Student: The target is a helix-turn-helix domain-containing protein from the Burkholderia cepacia complex, and the binder is a nanobody.

Target sequence: MSKHHAHTEYFRDGLVVSPSGAELRAIRLSLSLTQPEAAKVVHVDTRTWQKWEGDERGMHPAYLELFLIKTGV

Starting nanobody: EVQLVESGGGLVQPGGSLTLSCAASGFTVSSYLMAWYRQAPGKKRELVAAIVTTGEPAYMDSVKGRFTISRDNAKNSVYLQMNSLRAEDTAVYYCARFDAGDPDDESWGQGTLVTVSS

In silico complex, binder last:
């Protein structure tokens, strides 16, 4: 097991480490949020959120968890 | 070198209070998502509270109203005030730092044990 996967397992008990951009987009659209609105939920700029949805950068699972907590999912 | 050092854990009776501290070095706490996680024996590590770069807190429902996360930028530290402690709060508590741009860029402290027992 790679060091990357070992850290993820400790953090998330086998859950998906980063959502794909498509998965994140689907979650956002299910909540009827624009990208700027979603970015504000977790206090990142809109460009960062766009990079997450475009798979230009990975979203750390902690941000996804924070997003889900704050949106009631 | 990035370091996170937790302190303040101990044995406390139900209904008691503790303050956990997380002293950070090698980075500025206000530039990252900072959080407290906990792991009880035999359970998954779980988020307790987080503080975003703007200073706004977030809490899991199980601790809301009892725990307060705060940040002191001058001391480069994050705190968790725990009140009205219950047996189910017994866990090792970890301070963590996460970066918005890189899912592999996470840092963890070594943990501090909180035991809530009669």
């Amino acid at each position: 097991m790679s060091k990357h996967h070992a850290h993820t397992e400790y953090f998330r008990d086998g859950l998906v480490v980063s959502p794909s951009g498509a998965e994140l987009r689907a979650i956002r659209l299910s909540l009827s949020l624009t990208q700027p609105e979603a970015a504000k939920v977790v206090h990142v700029d809109t460009r960062t959120w766009q990079k997450w949805e475009g798979d230009e950068r990975g979203m750390h699972p902690a941000y996804l968890e924070l997003f889900l907590i704050k949106t009631g999912v | 070198e990035v370091q996170l050092v937790e302190s303040g854990g101990g044995l406390v009776q139900p209904g008691g209070s503790l303050t956990l501290s997380c002293a950070a070095s090698g980075f500025t706490v206000s530039s990252y998502l900072m959080a407290w996680y906990r792991q009880a024996p035999g359970k998954k590590r779980e988020l307790v509270a987080a503080i975003v770069t703007t200073g706004e807190p977030a809490y899991m429902d199980s601790v809301k109203g009892r725990f307060t996360i705060s940040r002191d930028n001058a001391k480069n530290s994050v705190y968790l005030q725990m009140n009205s402690l219950r047996a189910e709060d017994t866990a090792v508590y970890y301070c963590a730092r996460f970066d918005a741009g890189d899912p592999d860029d996470e840092s963890w402290g070594q943990g501090t044990l909180v035991t809530v027992s009669s």

Where is the site?

Tutor: It spans helices and loops, including target residues V42 to V44, W52, much of R57 to K70, and a stretch around D13. Numbering is sequential along each chain, not by an antibody scheme. All structures and effects on binding here are computed, not measured.

Student: In the first trial, how does the binder mutation F98E affect recognition of the target?

Tutor: Predicted recognition suffers greatly. F98, in CDR3, rests against the target's F11, H60 and A62, and with glutamate the binder cannot be placed reliably. A charge is probably a poor substitute for a ring on this largely nonpolar patch.

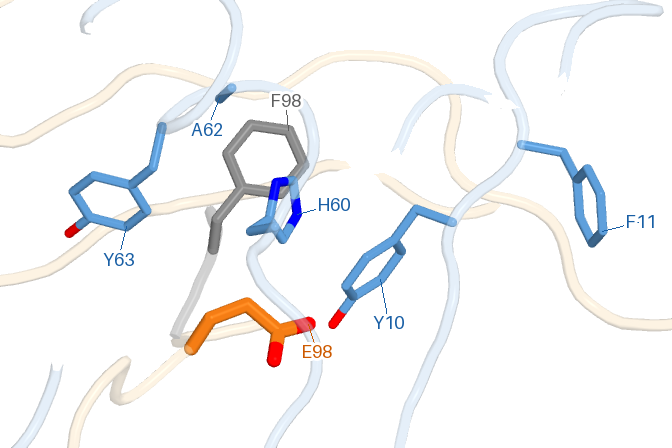
F98E near target F11, H60 and A62, with the old side chain gray, the new one orange and target residues blue. Throughout, dashed lines are the polar contacts of just the one model drawn; the text follows the consensus of the predictions, so the two can differ.

Student: Does L33W reduce the binder's affinity?

Tutor: Yes, predicted affinity drops sharply. L33, in CDR1, nestles against A62, Y63 and L66 on a target helix. Tryptophan yields no dependable model of the complex. It is also hydrophobic, so the likely trouble is the bulk of its double ring.

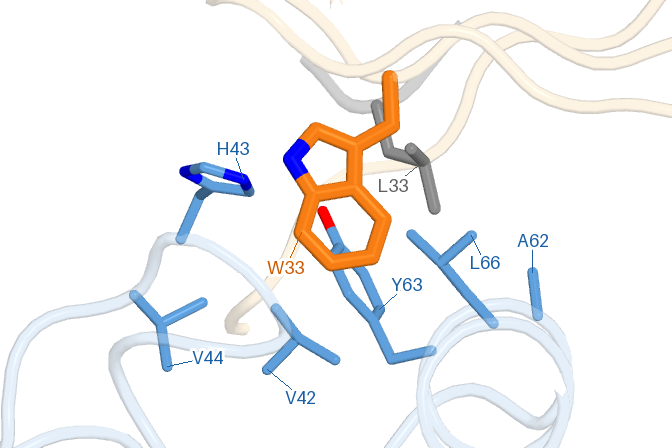
L33W with target A62, Y63 and L66.

Student: Would L33R help or hurt the interaction?

Tutor: Hurt, and badly, in the prediction. Leucine's nonpolar contacts again give way to an uncertain arrangement. Arginine is long and charged, and together with tryptophan it suggests that this spot suits a compact hydrophobic residue.

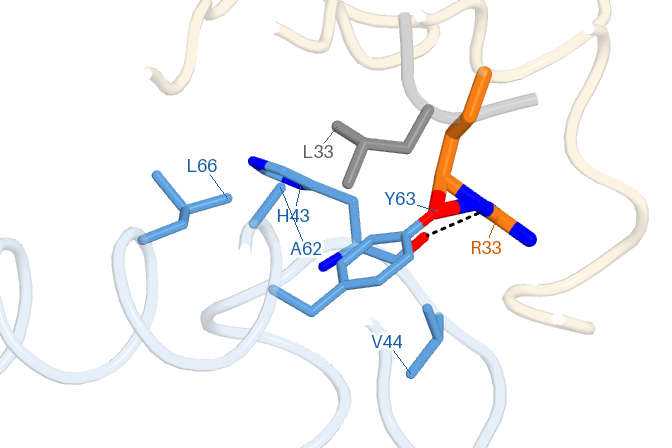
L33R beside target V44, A62, Y63 and L66.

Student: What does E106Y do to recognition?

Tutor: Recognition is predicted to suffer. E106, in CDR3, touches the target's H60 and hydrogen-bonds to it. Tyrosine keeps the contact but loses the bond, so the carboxylate seems the better partner for this histidine.

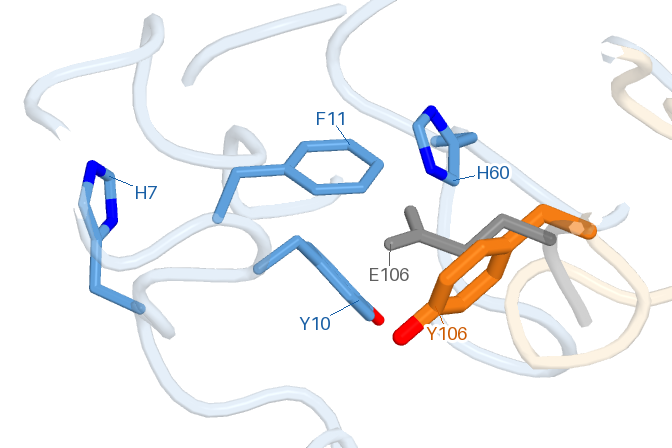
E106Y with target Y10, F11 and H60.

Student: Does F98W lower the affinity?

Tutor: Yes, expected affinity falls a long way. Phenylalanine fits against target F11, H60 and A62, whereas tryptophan leaves the binder's placement unresolved. Being aromatic is apparently not enough, and the larger ring may not fit.

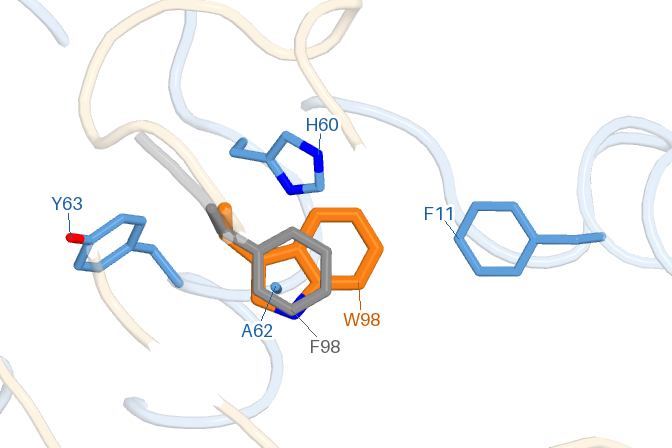
F98W among target F11, H60, A62 and Y63.

Student: Would A100L help or hurt?

Tutor: It is predicted to hurt. A100, in CDR3, touches target Y63 and makes a backbone hydrogen bond to W52. Leucine keeps both and adds packing against target V44, T48 and W52, but the binder's P103 stops packing against target H60. The added bulk may shift the loop at a cost that the new contacts cannot repay.

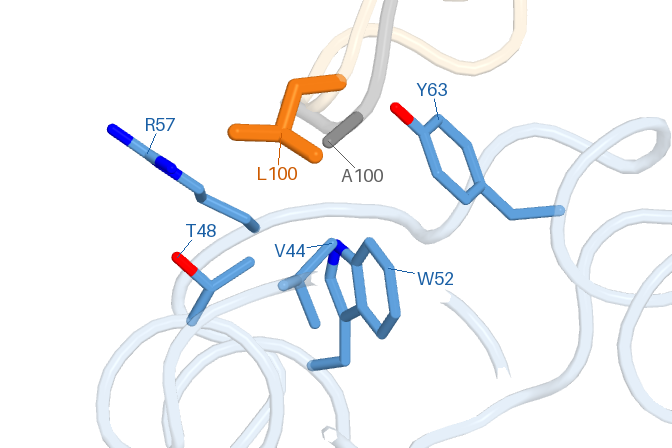
A100L with target V44, T48, W52 and Y63.

Student: Can you help me understand the effect of A100I on recognition?

Tutor: Modelled recognition gets worse. No trustworthy arrangement emerges, so the fate of alanine's contacts with target W52 and Y63 is unknown. Isoleucine branches next to the backbone and may crowd the loop. The starting design remains the running best.

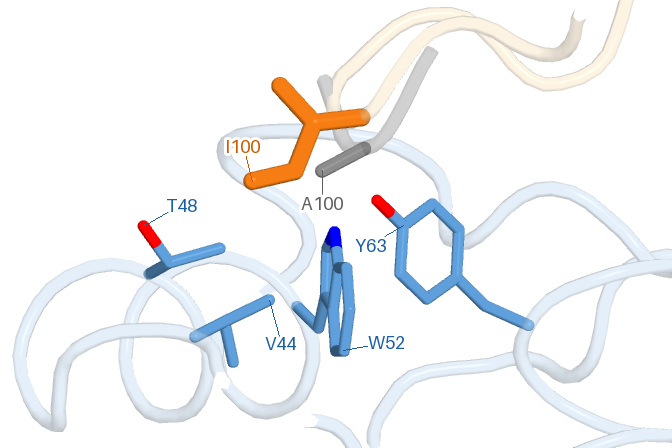
A100I near target V44, T48, W52 and Y63.

Student: Does D99S reduce affinity?

Tutor: No, it raises the predicted affinity, and D99S enters the running best. At this CDR3 position, both aspartate and serine only graze target H60 and Y63, so the contacts don't explain the gain. Removing a charge might help the loop settle, but that is conjecture.

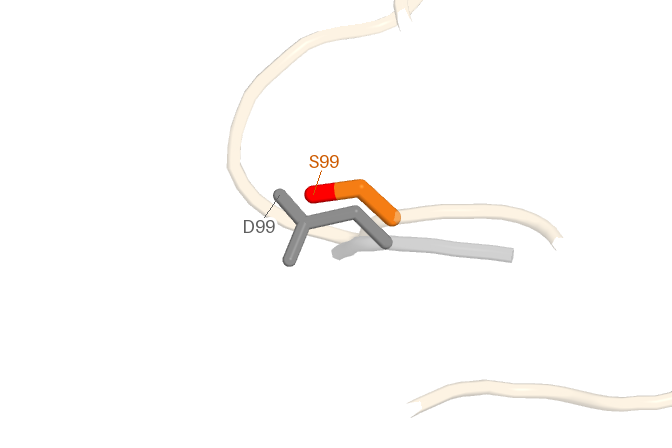
D99S, with no target residue close enough to be drawn.

Student: With S99 in place, would A100P help or hurt?

Tutor: Hurt, according to the prediction. Proline retains the backbone bond to target W52 and the Y63 contact, and also reaches V44. Over in CDR2, however, T54 loses its hydrogen bond to target H43, and E56 no longer lies against that histidine. The rigid ring may alter how the whole binder sits.

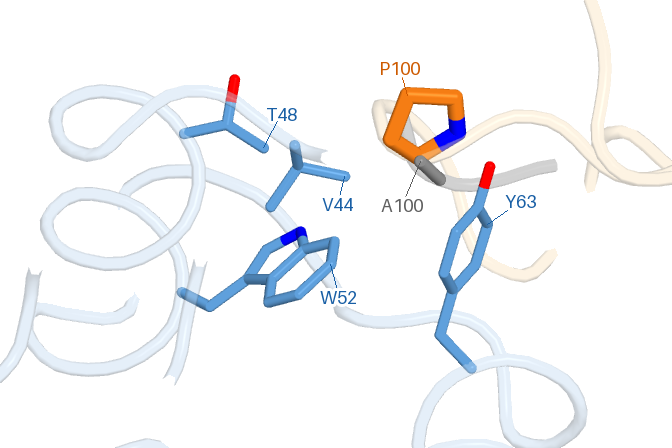
A100P with target V44, T48, W52 and Y63.

Student: How does L33W affect recognition now that the binder carries D99S?

Tutor: Predicted recognition again suffers severely. Leucine meets target A62, Y63 and L66, while the tryptophan variant has no convincing placement. The change in CDR3 does not appear to make room for it.

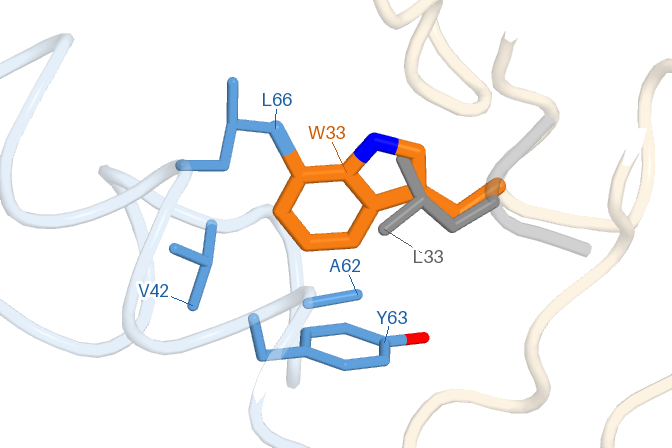
L33W beside target V42, A62, Y63 and L66.

Student: Does P103I weaken the affinity?

Tutor: No, computed affinity rises, and P103I is carried forward with D99S. Going into this trial, P103 in CDR3 lies against target G58 alone. Isoleucine covers G58, M59 and H60. Its branched hydrocarbon plausibly follows this target loop better, though freeing the backbone from proline's ring could also contribute.

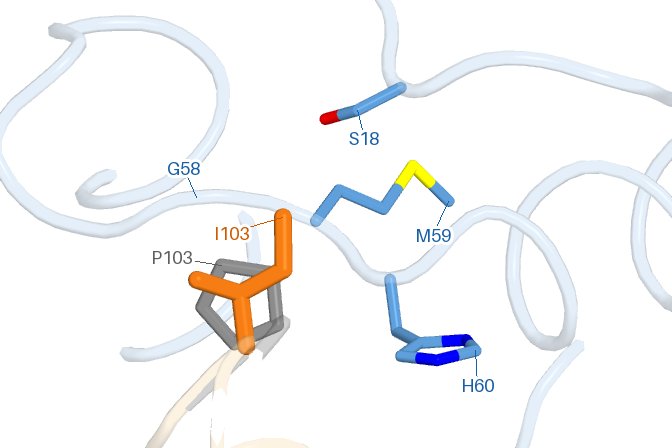
P103I alongside target G58, M59 and H60.

Student: Would A100I help or hurt on top of those two mutations?

Tutor: It is expected to hurt a great deal. Isoleucine keeps the contact with target Y63 and gains V44, but gives up both the packing and the backbone bond with W52. The binder's T54 also loses its hold on target H43. New contacts from binder L47 to target I69 and binder E106 to target H60 apparently cannot make up for the lost hydrogen bonds.

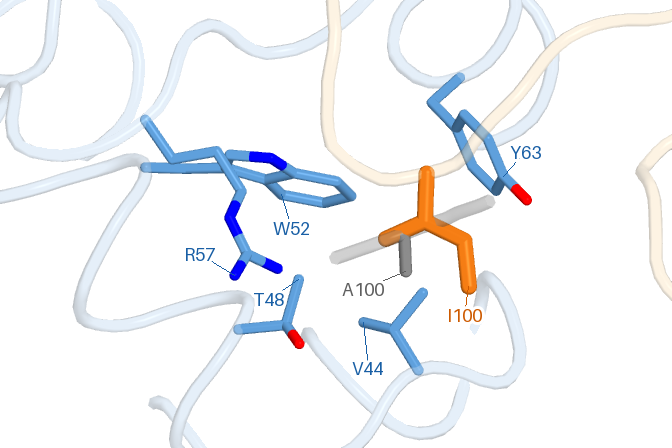
A100I with target V44, T48, W52, R57 and Y63.

Student: I wonder what G101D does to recognition.

Tutor: Predicted recognition improves, and G101D joins the running best. Glycine at this CDR3 position offers target R57 only a backbone hydrogen bond. Aspartate preserves it, rests against the arginine and forms a salt bridge with it. Pairing opposite charges probably outweighs the accompanying loss of packing between binder A100 and target W52.

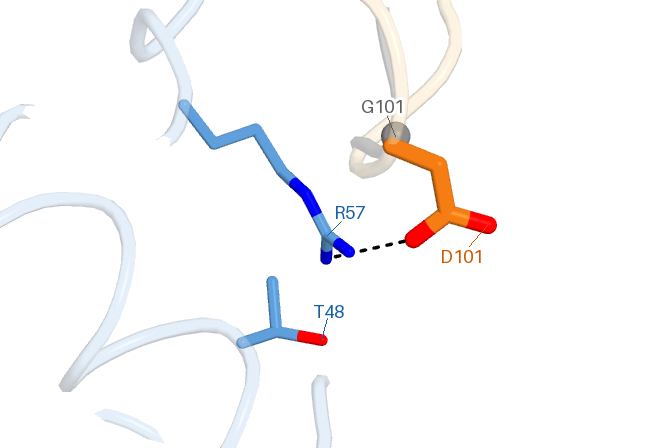
G101D with target T48 and R57.

Student: Does E56T reduce affinity?

Tutor: Yes, modelled affinity declines. In the running best, E56 of CDR2 lies against target H43 and K70, with a hydrogen bond to the histidine and a salt bridge to the lysine. Threonine hardly reaches either. It is polar, but seems too short for the hydrogen bond and has no charge for the bridge.

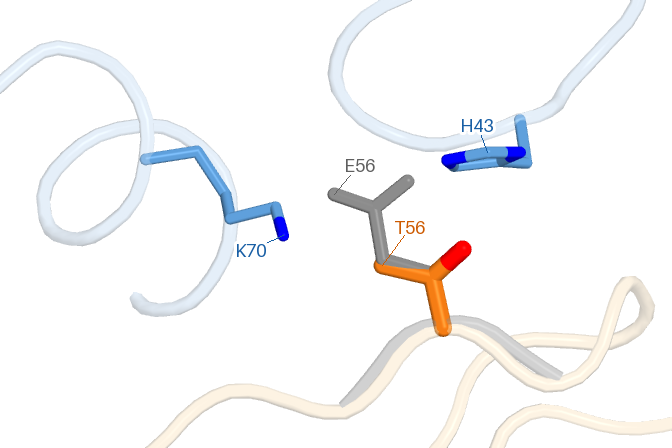
E56T near target H43 and K70.

Student: With D101 next door, would A100I help or hurt?

Tutor: Hurt, by a wide predicted margin. Isoleucine touches target V44 and T48 as well as Y63, but the backbone bond to W52 disappears again. Binder I103 gains target P61, while D101 loses its packing against target R57 and framework K44 parts from target L15. Bulk here seems to disturb distant contacts as well as near ones.

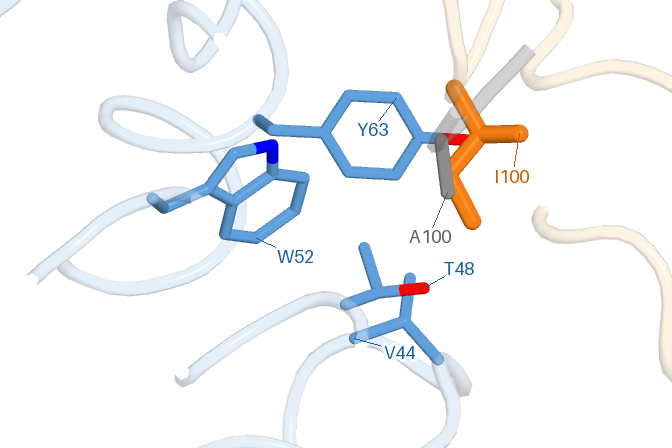
A100I among target V44, T48, W52 and Y63.

Student: How does recognition respond to E56L?

Tutor: It suffers in the prediction. Leucine still leans on target H43, but loses the hydrogen bond to it and the interaction with K70. Like the threonine result, this suggests that glutamate's charged tip is what matters.

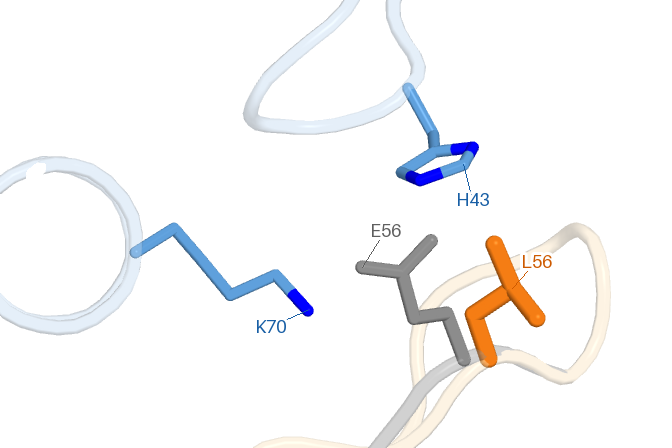
E56L with target H43 and K70.

Student: Does A58Q lower the affinity?

Tutor: Yes, predicted affinity goes down. A58, in CDR2, only skims target L66, I69 and K70. Glutamine presses against L66 and K70, while binder K44 loses contact with target L15. The longer side chain may nudge the binder aside, although the contacts don't settle the cause.

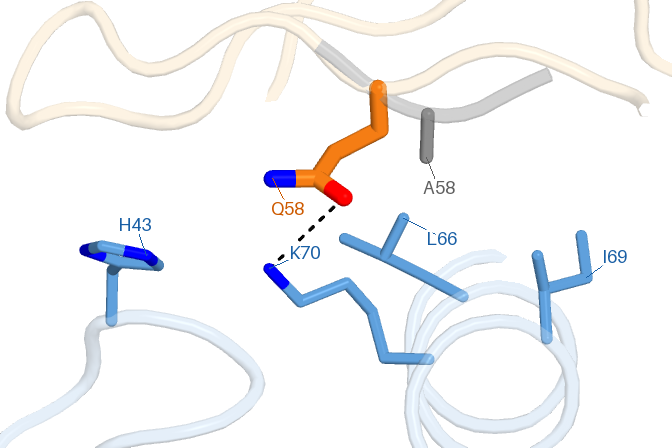
A58Q beside target L66, I69 and K70.

Student: Which design comes out best overall?

Tutor: The one carrying D99S, P103I and G101D, all in CDR3. Its predicted binding is far better than that of the start, and its interface is modelled with confidence.

Final nanobody: EVQLVESGGGLVQPGGSLTLSCAASGFTVSSYLMAWYRQAPGKKRELVAAIVTTGEPAYMDSVKGRFTISRDNAKNSVYLQMNSLRAEDTAVYYCARFSADDIDDESWGQGTLVTVSS

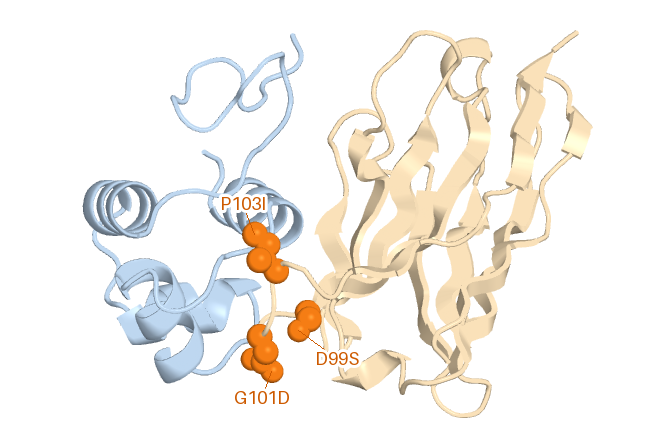
The whole final complex, with the target pale blue, the binder pale orange and the side chains of D99S, G101D and P103I as orange spheres.

Student: So what does this target want from a binder?

Tutor: The predictions favor closely fitted hydrophobic residues against the target helix: binder L33 on target A62 and Y63, and F98 on A62 and nearby H60. They also favor isoleucine at binder position 103, along the target loop from G58 to H60.

Around these, they favor acidic side chains with specific partners: binder D101 with target R57, E56 with H43 and K70, and E106 with H60. At binder position 99, which scarcely meets the target, serine is preferred to aspartate. The binder's V52 and T54 meet target H43, and framework K44, L47 and M60 add contacts, but none of these is tested by mutation.

The predictions argue against bulkier or charged residues at binder positions 33 and 98, against removing the carboxylates at 56 and 106, and against glutamine at 58. Position 100 fares best as alanine, with its backbone bonded to target W52. Leucine, isoleucine and proline can all touch more of the target there, yet each is predicted to bind less well.